A lone tryptophan sat in a loop at the binding site, with the end of a helix and a long, acid-rich tail nearby. It belonged to the target, a rubrerythrin diiron-binding domain-containing protein from Pseudomonadota. Facing it was a helical minibinder of 72 residues.

Target sequence: MSTRLDLSKLTLMDALDLAAVIELEACKRYKQFVEQFGTRGSGDAGAVFQSMVVNENKHCEQLAERRIALFGDKPPRVGLNDIFDVEAPEFGATRWGMSPLRAYRLALSSERKAFAFYDQALPHLTEPDVKALFEELRDEEAEHVAMLEAIIAKLPPSAAIDLEDEDTYPNQPVRDSMEG

Starting binder: SEALRERARRIIRRLRERAKGQATPEELRDVLEHAIRVMFKLGPERFLSPAARAELTRNLREELEAYIAELQ

This is the structural model for those sequences.
């Protein structure tokens, strides 16, 4: 994560809540990739992203368990804007022509950022159970980084075919819900 | 219609440019069939009528097979 967030001053509750935001956003992104690529068997990009959805849901459950045990239902003080640049061009948008290579690279970037958050937060955590959870999550993110790097290295040339089109579609205007 | 035929030609032209002669016919067909599923689900083409979707799909497949024939 960037130097803009001073992790040395993060309360235990805020650390858990930021971690939950990170894992939830990753889960949403991987669900979008599953929807885009589907599942067609072993080695399919959709199958990879589906397994990541399952894993990110598990992480969300683990974080919520610790959060509830320590802080109950106290409202969060932190959110999406505290950890992500929601105005970055790549944030949130689904692109139908995106290649498997581009999707894997976006996933790799996301997993690296999650690793950096956990790794940078760890020295400032004092509660042993939360510290142990963050160590586990950091190590799992490192495993995901290695897995994604290995997948990318073995992709066939066809996996880089990106059909994203910047041209206006004839006879299909953009609807106003995206203009608002 | 002429617009849907021209759209199919533009999509296949882009596929040809991005493949750079490095994909097999089977890989090209897989890429197109995946794109068809996704464009009617997530893209601007999702607003097309069922008849227009069927026409665009047929045009896309015809254009791709014509390209594949050129490779041989």

At the start, the binder's second helix laid A35, V38 and M39 against that tryptophan, W96, while its first helix ran along the target's tail from I161 to D165. Every structure and outcome here was computed, with binding judged at the predicted interface rather than measured.

## Design 1: R7M

My guess from the prediction was that R7M left binding essentially unchanged. In the binder's first helix, R7 had only grazed target T168, and methionine found no lasting partner. The pose shifted, with binder R18 gaining a hydrogen bond to the backbone of target E164 and binder H34 losing its bond to target Q36. The starting design remained the baseline.

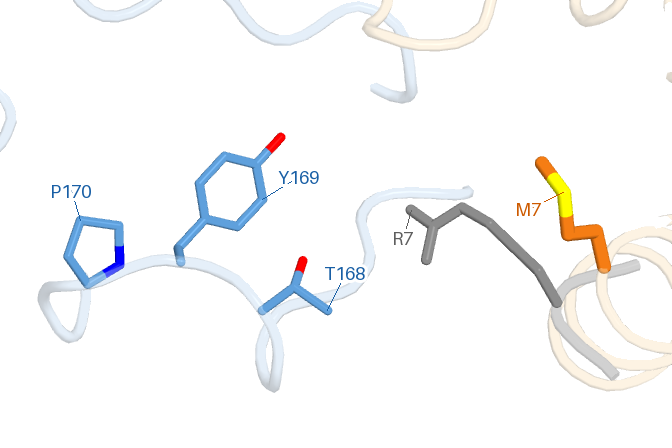
R7M near target T168, Y169 and P170, with the old side chain in gray, the new one in orange and target residues in blue. Each close-up shows one of several predicted models, with close polar atoms joined by dashes; the text follows the consensus of the predictions, so the two can differ.

## Design 2: D30Q

Carrying D30Q, the binder was predicted to bind much like the baseline. Neither side chain at this second-helix position kept hold of the target, which may be why the charge mattered little. A salt bridge appeared between binder R10 and target D165, but the substitution was not kept.

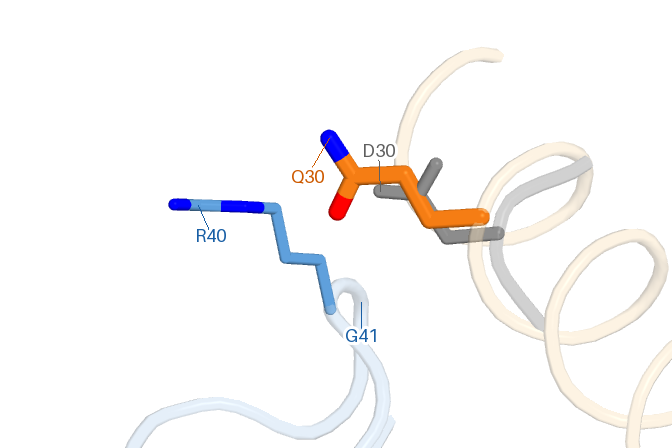
D30Q beside target R40 and G41.

## Design 3: V38M

The computed result for V38M was tighter binding. Like the valine before it, this second-helix methionine rested against target Q36 and W96. Since the partners were the same, the longer, more flexible side chain may simply have fitted the tryptophan's broad ring better. This design became the baseline.

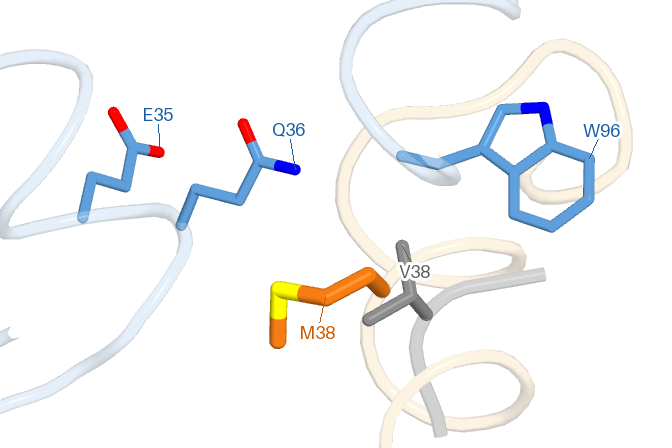
V38M with target E35, Q36 and W96.

## Design 4: L48F

After L48F, modelled binding deteriorated. Leucine, in the loop after the binder's second helix, had leaned on target M178, whereas phenylalanine made no stable contact. A rigid ring probably suited this spot less well than a branched chain, and the leucine stayed.

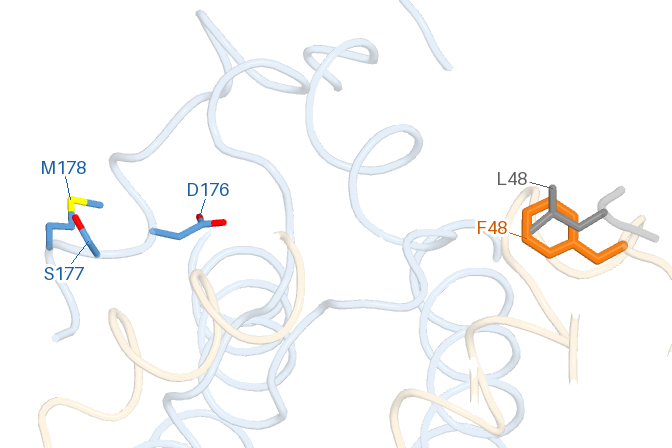
L48F near target D176, S177 and M178.

## Design 5: L15V and E27K

My reading of the prediction was that L15V with E27K weakened binding greatly. In the baseline, first-helix L15 had touched target L163, and second-helix E27 had touched target S158. The variant could not be placed reliably on the target. Shortening a hydrophobic side chain, reversing a charge or both could have been responsible, and neither substitution was kept.

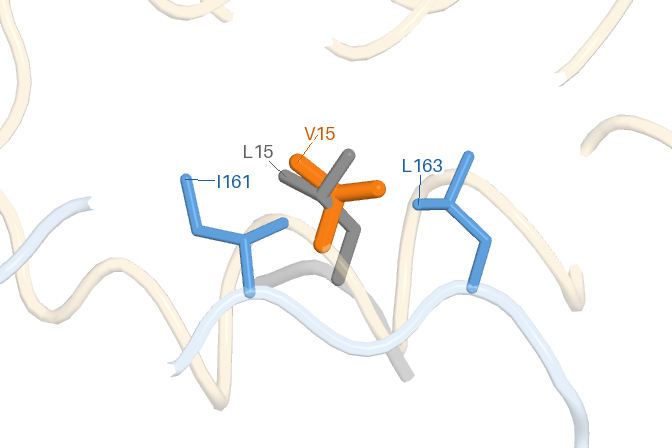
L15V with target I161 and L163.

## Design 6: L4F

With L4F, the binder was expected to bind about as well as the baseline. Near the start of the first helix, L4 had lacked a regular partner, while phenylalanine reached target E179. Binder P44 and L48 also picked up contacts with target V174. These additions brought no clear benefit, so the baseline stood.

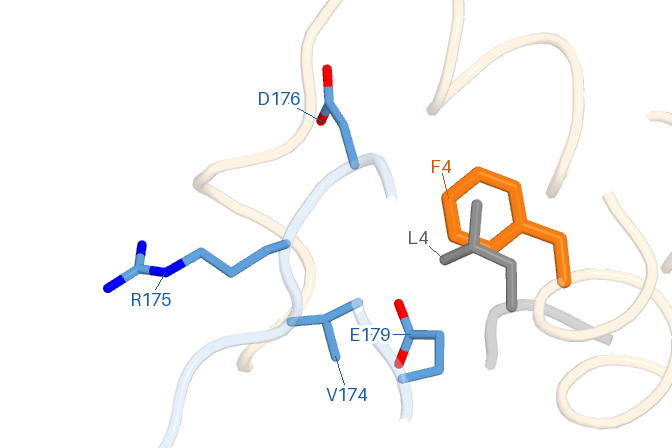
L4F near target V174, R175, D176 and E179.

## Design 7: L4N and E27R

For L4N with E27R, the calculation gave much weaker binding. Binder L4 had made no stable contact and E27 had rested on target S158, but the variant had no trustworthy pose to compare. Both designs with a positive charge at position 27 had now fared badly, which cast suspicion on that change without isolating it. The pair was dropped.

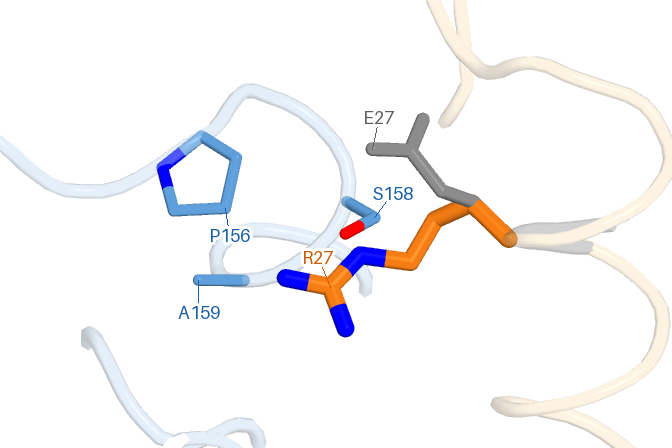
E27R laid onto the earlier design's pose, near target P156, S158 and A159.

## Design 8: L42E

Predicted binding declined after L42E. At the end of the binder's second helix, leucine had lain against target Q36, and with glutamate the binder's placement became uncertain. Repulsion from the neighboring target E35 was one plausible cause. The baseline kept its leucine.

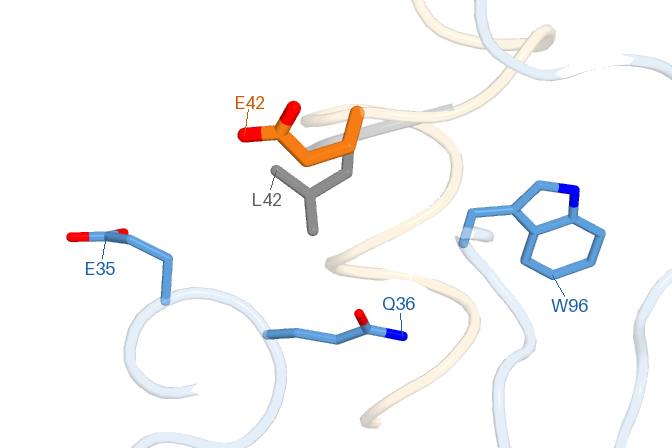
L42E with target E35, Q36 and W96.

## Design 9: A3R

Going by the model, my guess was that A3R made little difference to binding. Alanine, early in the first helix, had just brushed target D176. Arginine lay against target E179, and binder L48 gained contact with target R175. Bringing a positive charge near an acid was evidently not enough here, and the substitution was left behind.

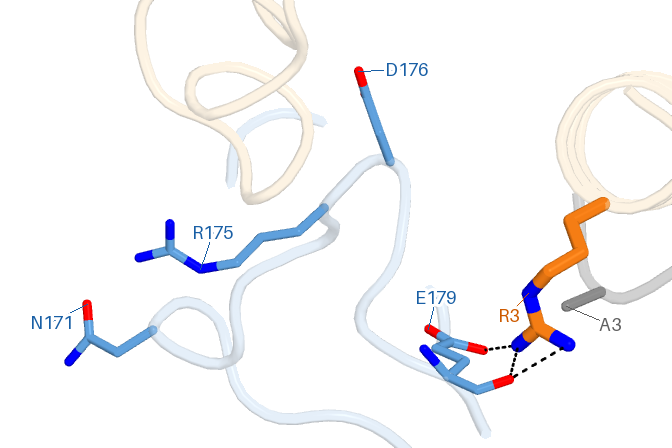
A3R near target N171, R175, D176 and E179.

## Design 10: L4R

Carrying L4R, the binder was predicted to bind better than the baseline. Where leucine had held no steady contact, arginine only skimmed target D176, and elsewhere binder P44 settled against target W96. So faint a direct contact hardly explained the gain, although longer-range attraction to the acidic tail may have helped. L4R joined V38M in the baseline.

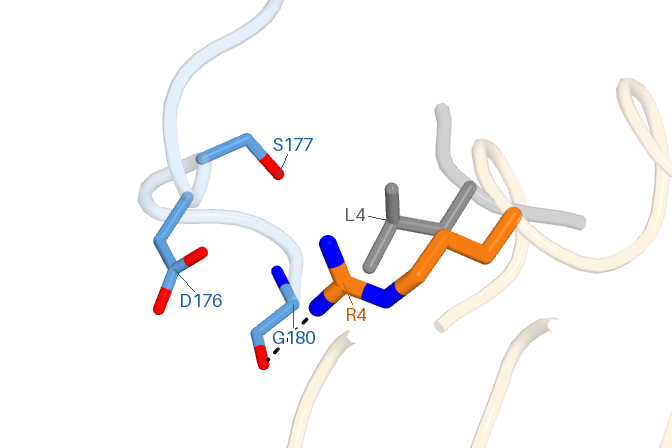
L4R near target D176, S177 and G180.

## Design 11: R14F

The computed effect of R14F was far weaker binding. This first-helix arginine had lain along target L163 and E164 and formed a salt bridge with D165. Phenylalanine met target T168 and Y169 instead. Binder R7 also lost its salt bridge to D165, and binder K41 its hydrogen bond to the backbone of target E35. An uncharged ring seemed a poor replacement beside this acidic stretch, so R14 stayed.

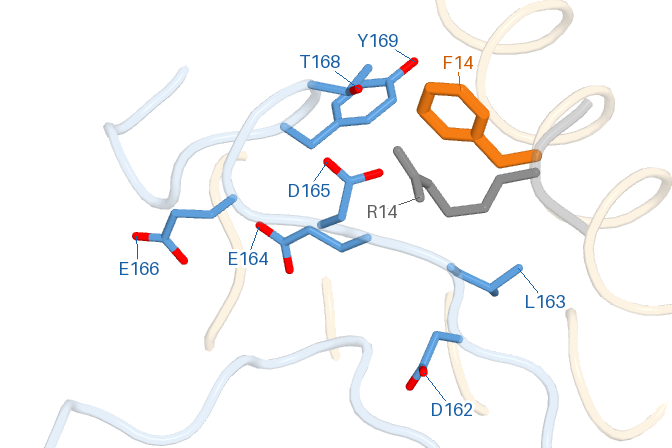
R14F among target L163, E164, D165, T168 and Y169.

## Design 12: R7Q and R37Q

After R7Q and R37Q together, modelled binding worsened. In this baseline, binder R7 formed a salt bridge with target D165, which glutamine did not replace. In the second helix, position 37 traded glancing contact with target R40 and G41 for an equally light touch on T39. Binder H34 gained target G41, while binder P44 lost W96.

The missing salt bridge was a reasonable suspect, since R7 had not been making it when R7M was tolerated. The substitutions were not separated, however, and both were discarded.

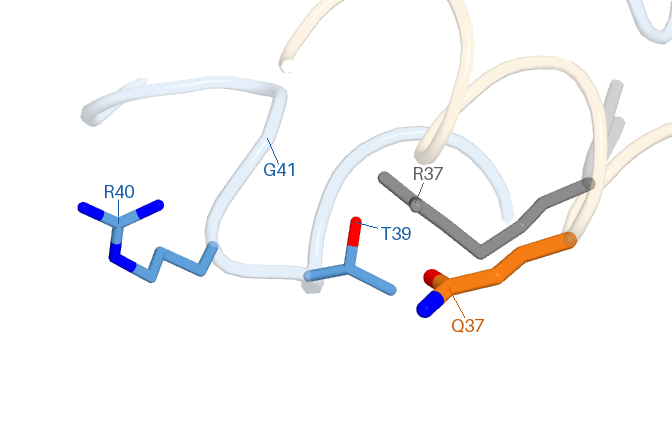
R37Q beside target T39, R40 and G41.

## Design 13: P44I

I took the prediction to mean that P44I weakened binding. The binder's loop proline had nestled against target W96 and made a backbone-to-backbone hydrogen bond with V174, and isoleucine kept neither. The pose moved, bringing binder A35 onto W96 and breaking the salt bridge from binder R14 to target D165. Proline restricts the backbone and probably held this loop in a useful shape. It was retained.

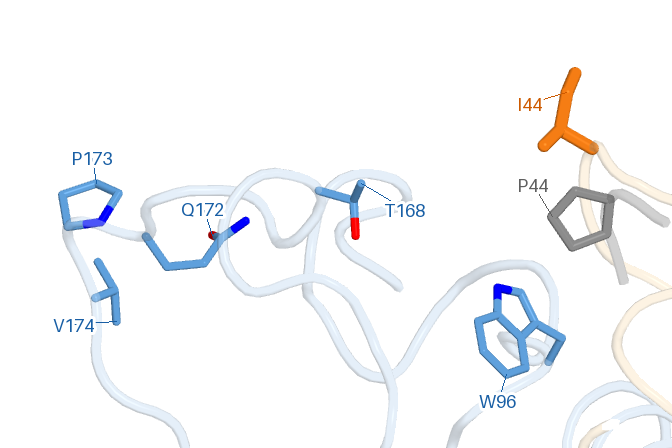
P44I with target W96, T168, P173 and V174.

## Design 14: R18Q and L42K

With R18Q and L42K, the binder was expected to bind more tightly than the baseline. In the first helix, Q18 preserved arginine's contact with target I161 and added a hydrogen bond to the D162 backbone. Binder L42 had rested on target E35 and Q36, whereas K42 lay against W96 and hydrogen-bonded to Q36 and to the side chain and backbone of T94. Binder R14 exchanged its D165 salt bridge for a bond to the D162 backbone.

Lysine offers a greasy stem and a hydrogen-bonding tip, a plausible match for this mixed surface, but either substitution could have driven the gain. Both entered the baseline.

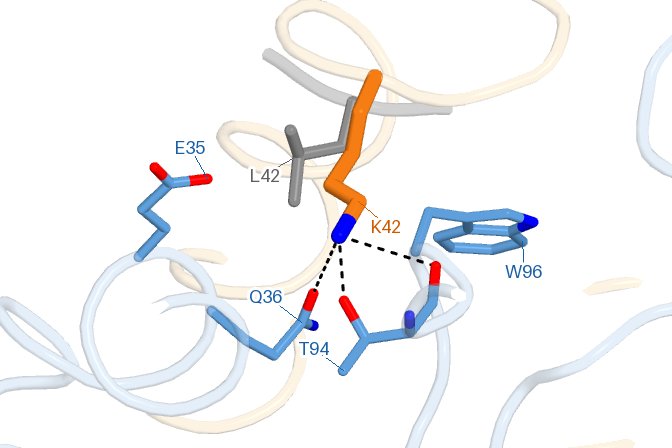
L42K with target E35, Q36, T94 and W96.

## Design 15: M39F and L48F

For M39F with L48F, the computed outcome was much weaker binding. Second-helix position 39 still touched target W96, but loop position 48 gave up target V174, R175 and D176 for S177. Binder R7 and R10 lost their salt bridges to target D165, and binder K42 lost its hydrogen bond to target Q36. L48F had already hurt on its own in an earlier baseline, so the share owed to M39F was unclear. Neither was kept.

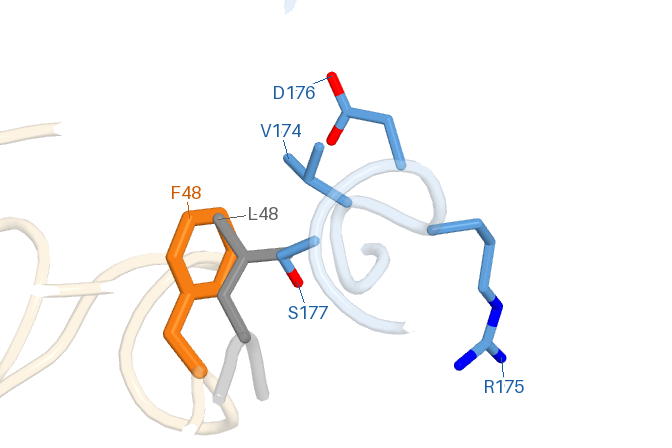
L48F near target V174, R175, D176 and S177.

## What this target wanted

The best binder was design 14, which carried L4R, R18Q, V38M and L42K and was predicted to bind far better than the start.

Final binder: SEARRERARRIIRRLREQAKGQATPEELRDVLEHAIRMMFKKGPERFLSPAARAELTRNLREELEAYIAELQ

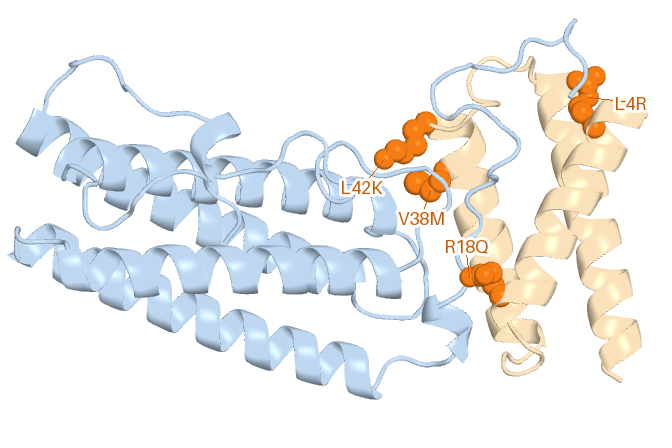
The final complex, with the target in pale blue, the binder in pale orange and the side chains that differ from the start as orange spheres.

The predictions favored surrounding target W96 with nonaromatic side chains, supplied by binder I11, M38, M39, K42 and P44. Single substitutions supported methionine over valine at 38 and proline over isoleucine at 44. At 42, lysine did well in the company of Q18, while glutamate was disfavored.

Along the target's tail, the models favored a positive first helix, with R7 and R10 at target D165, R14 at the D162 backbone and R4 near the acidic end. Hydrophobic binder residues L15, A19 and V31 covered target I161 and L163, and L48 lay along V174 to D176. The changes to avoid, by these predictions, included phenylalanine at 14 or 48. On the less certain evidence of paired substitutions, they also argued against a positive charge at 27, a shorter side chain at 15 and giving up the R7 salt bridge.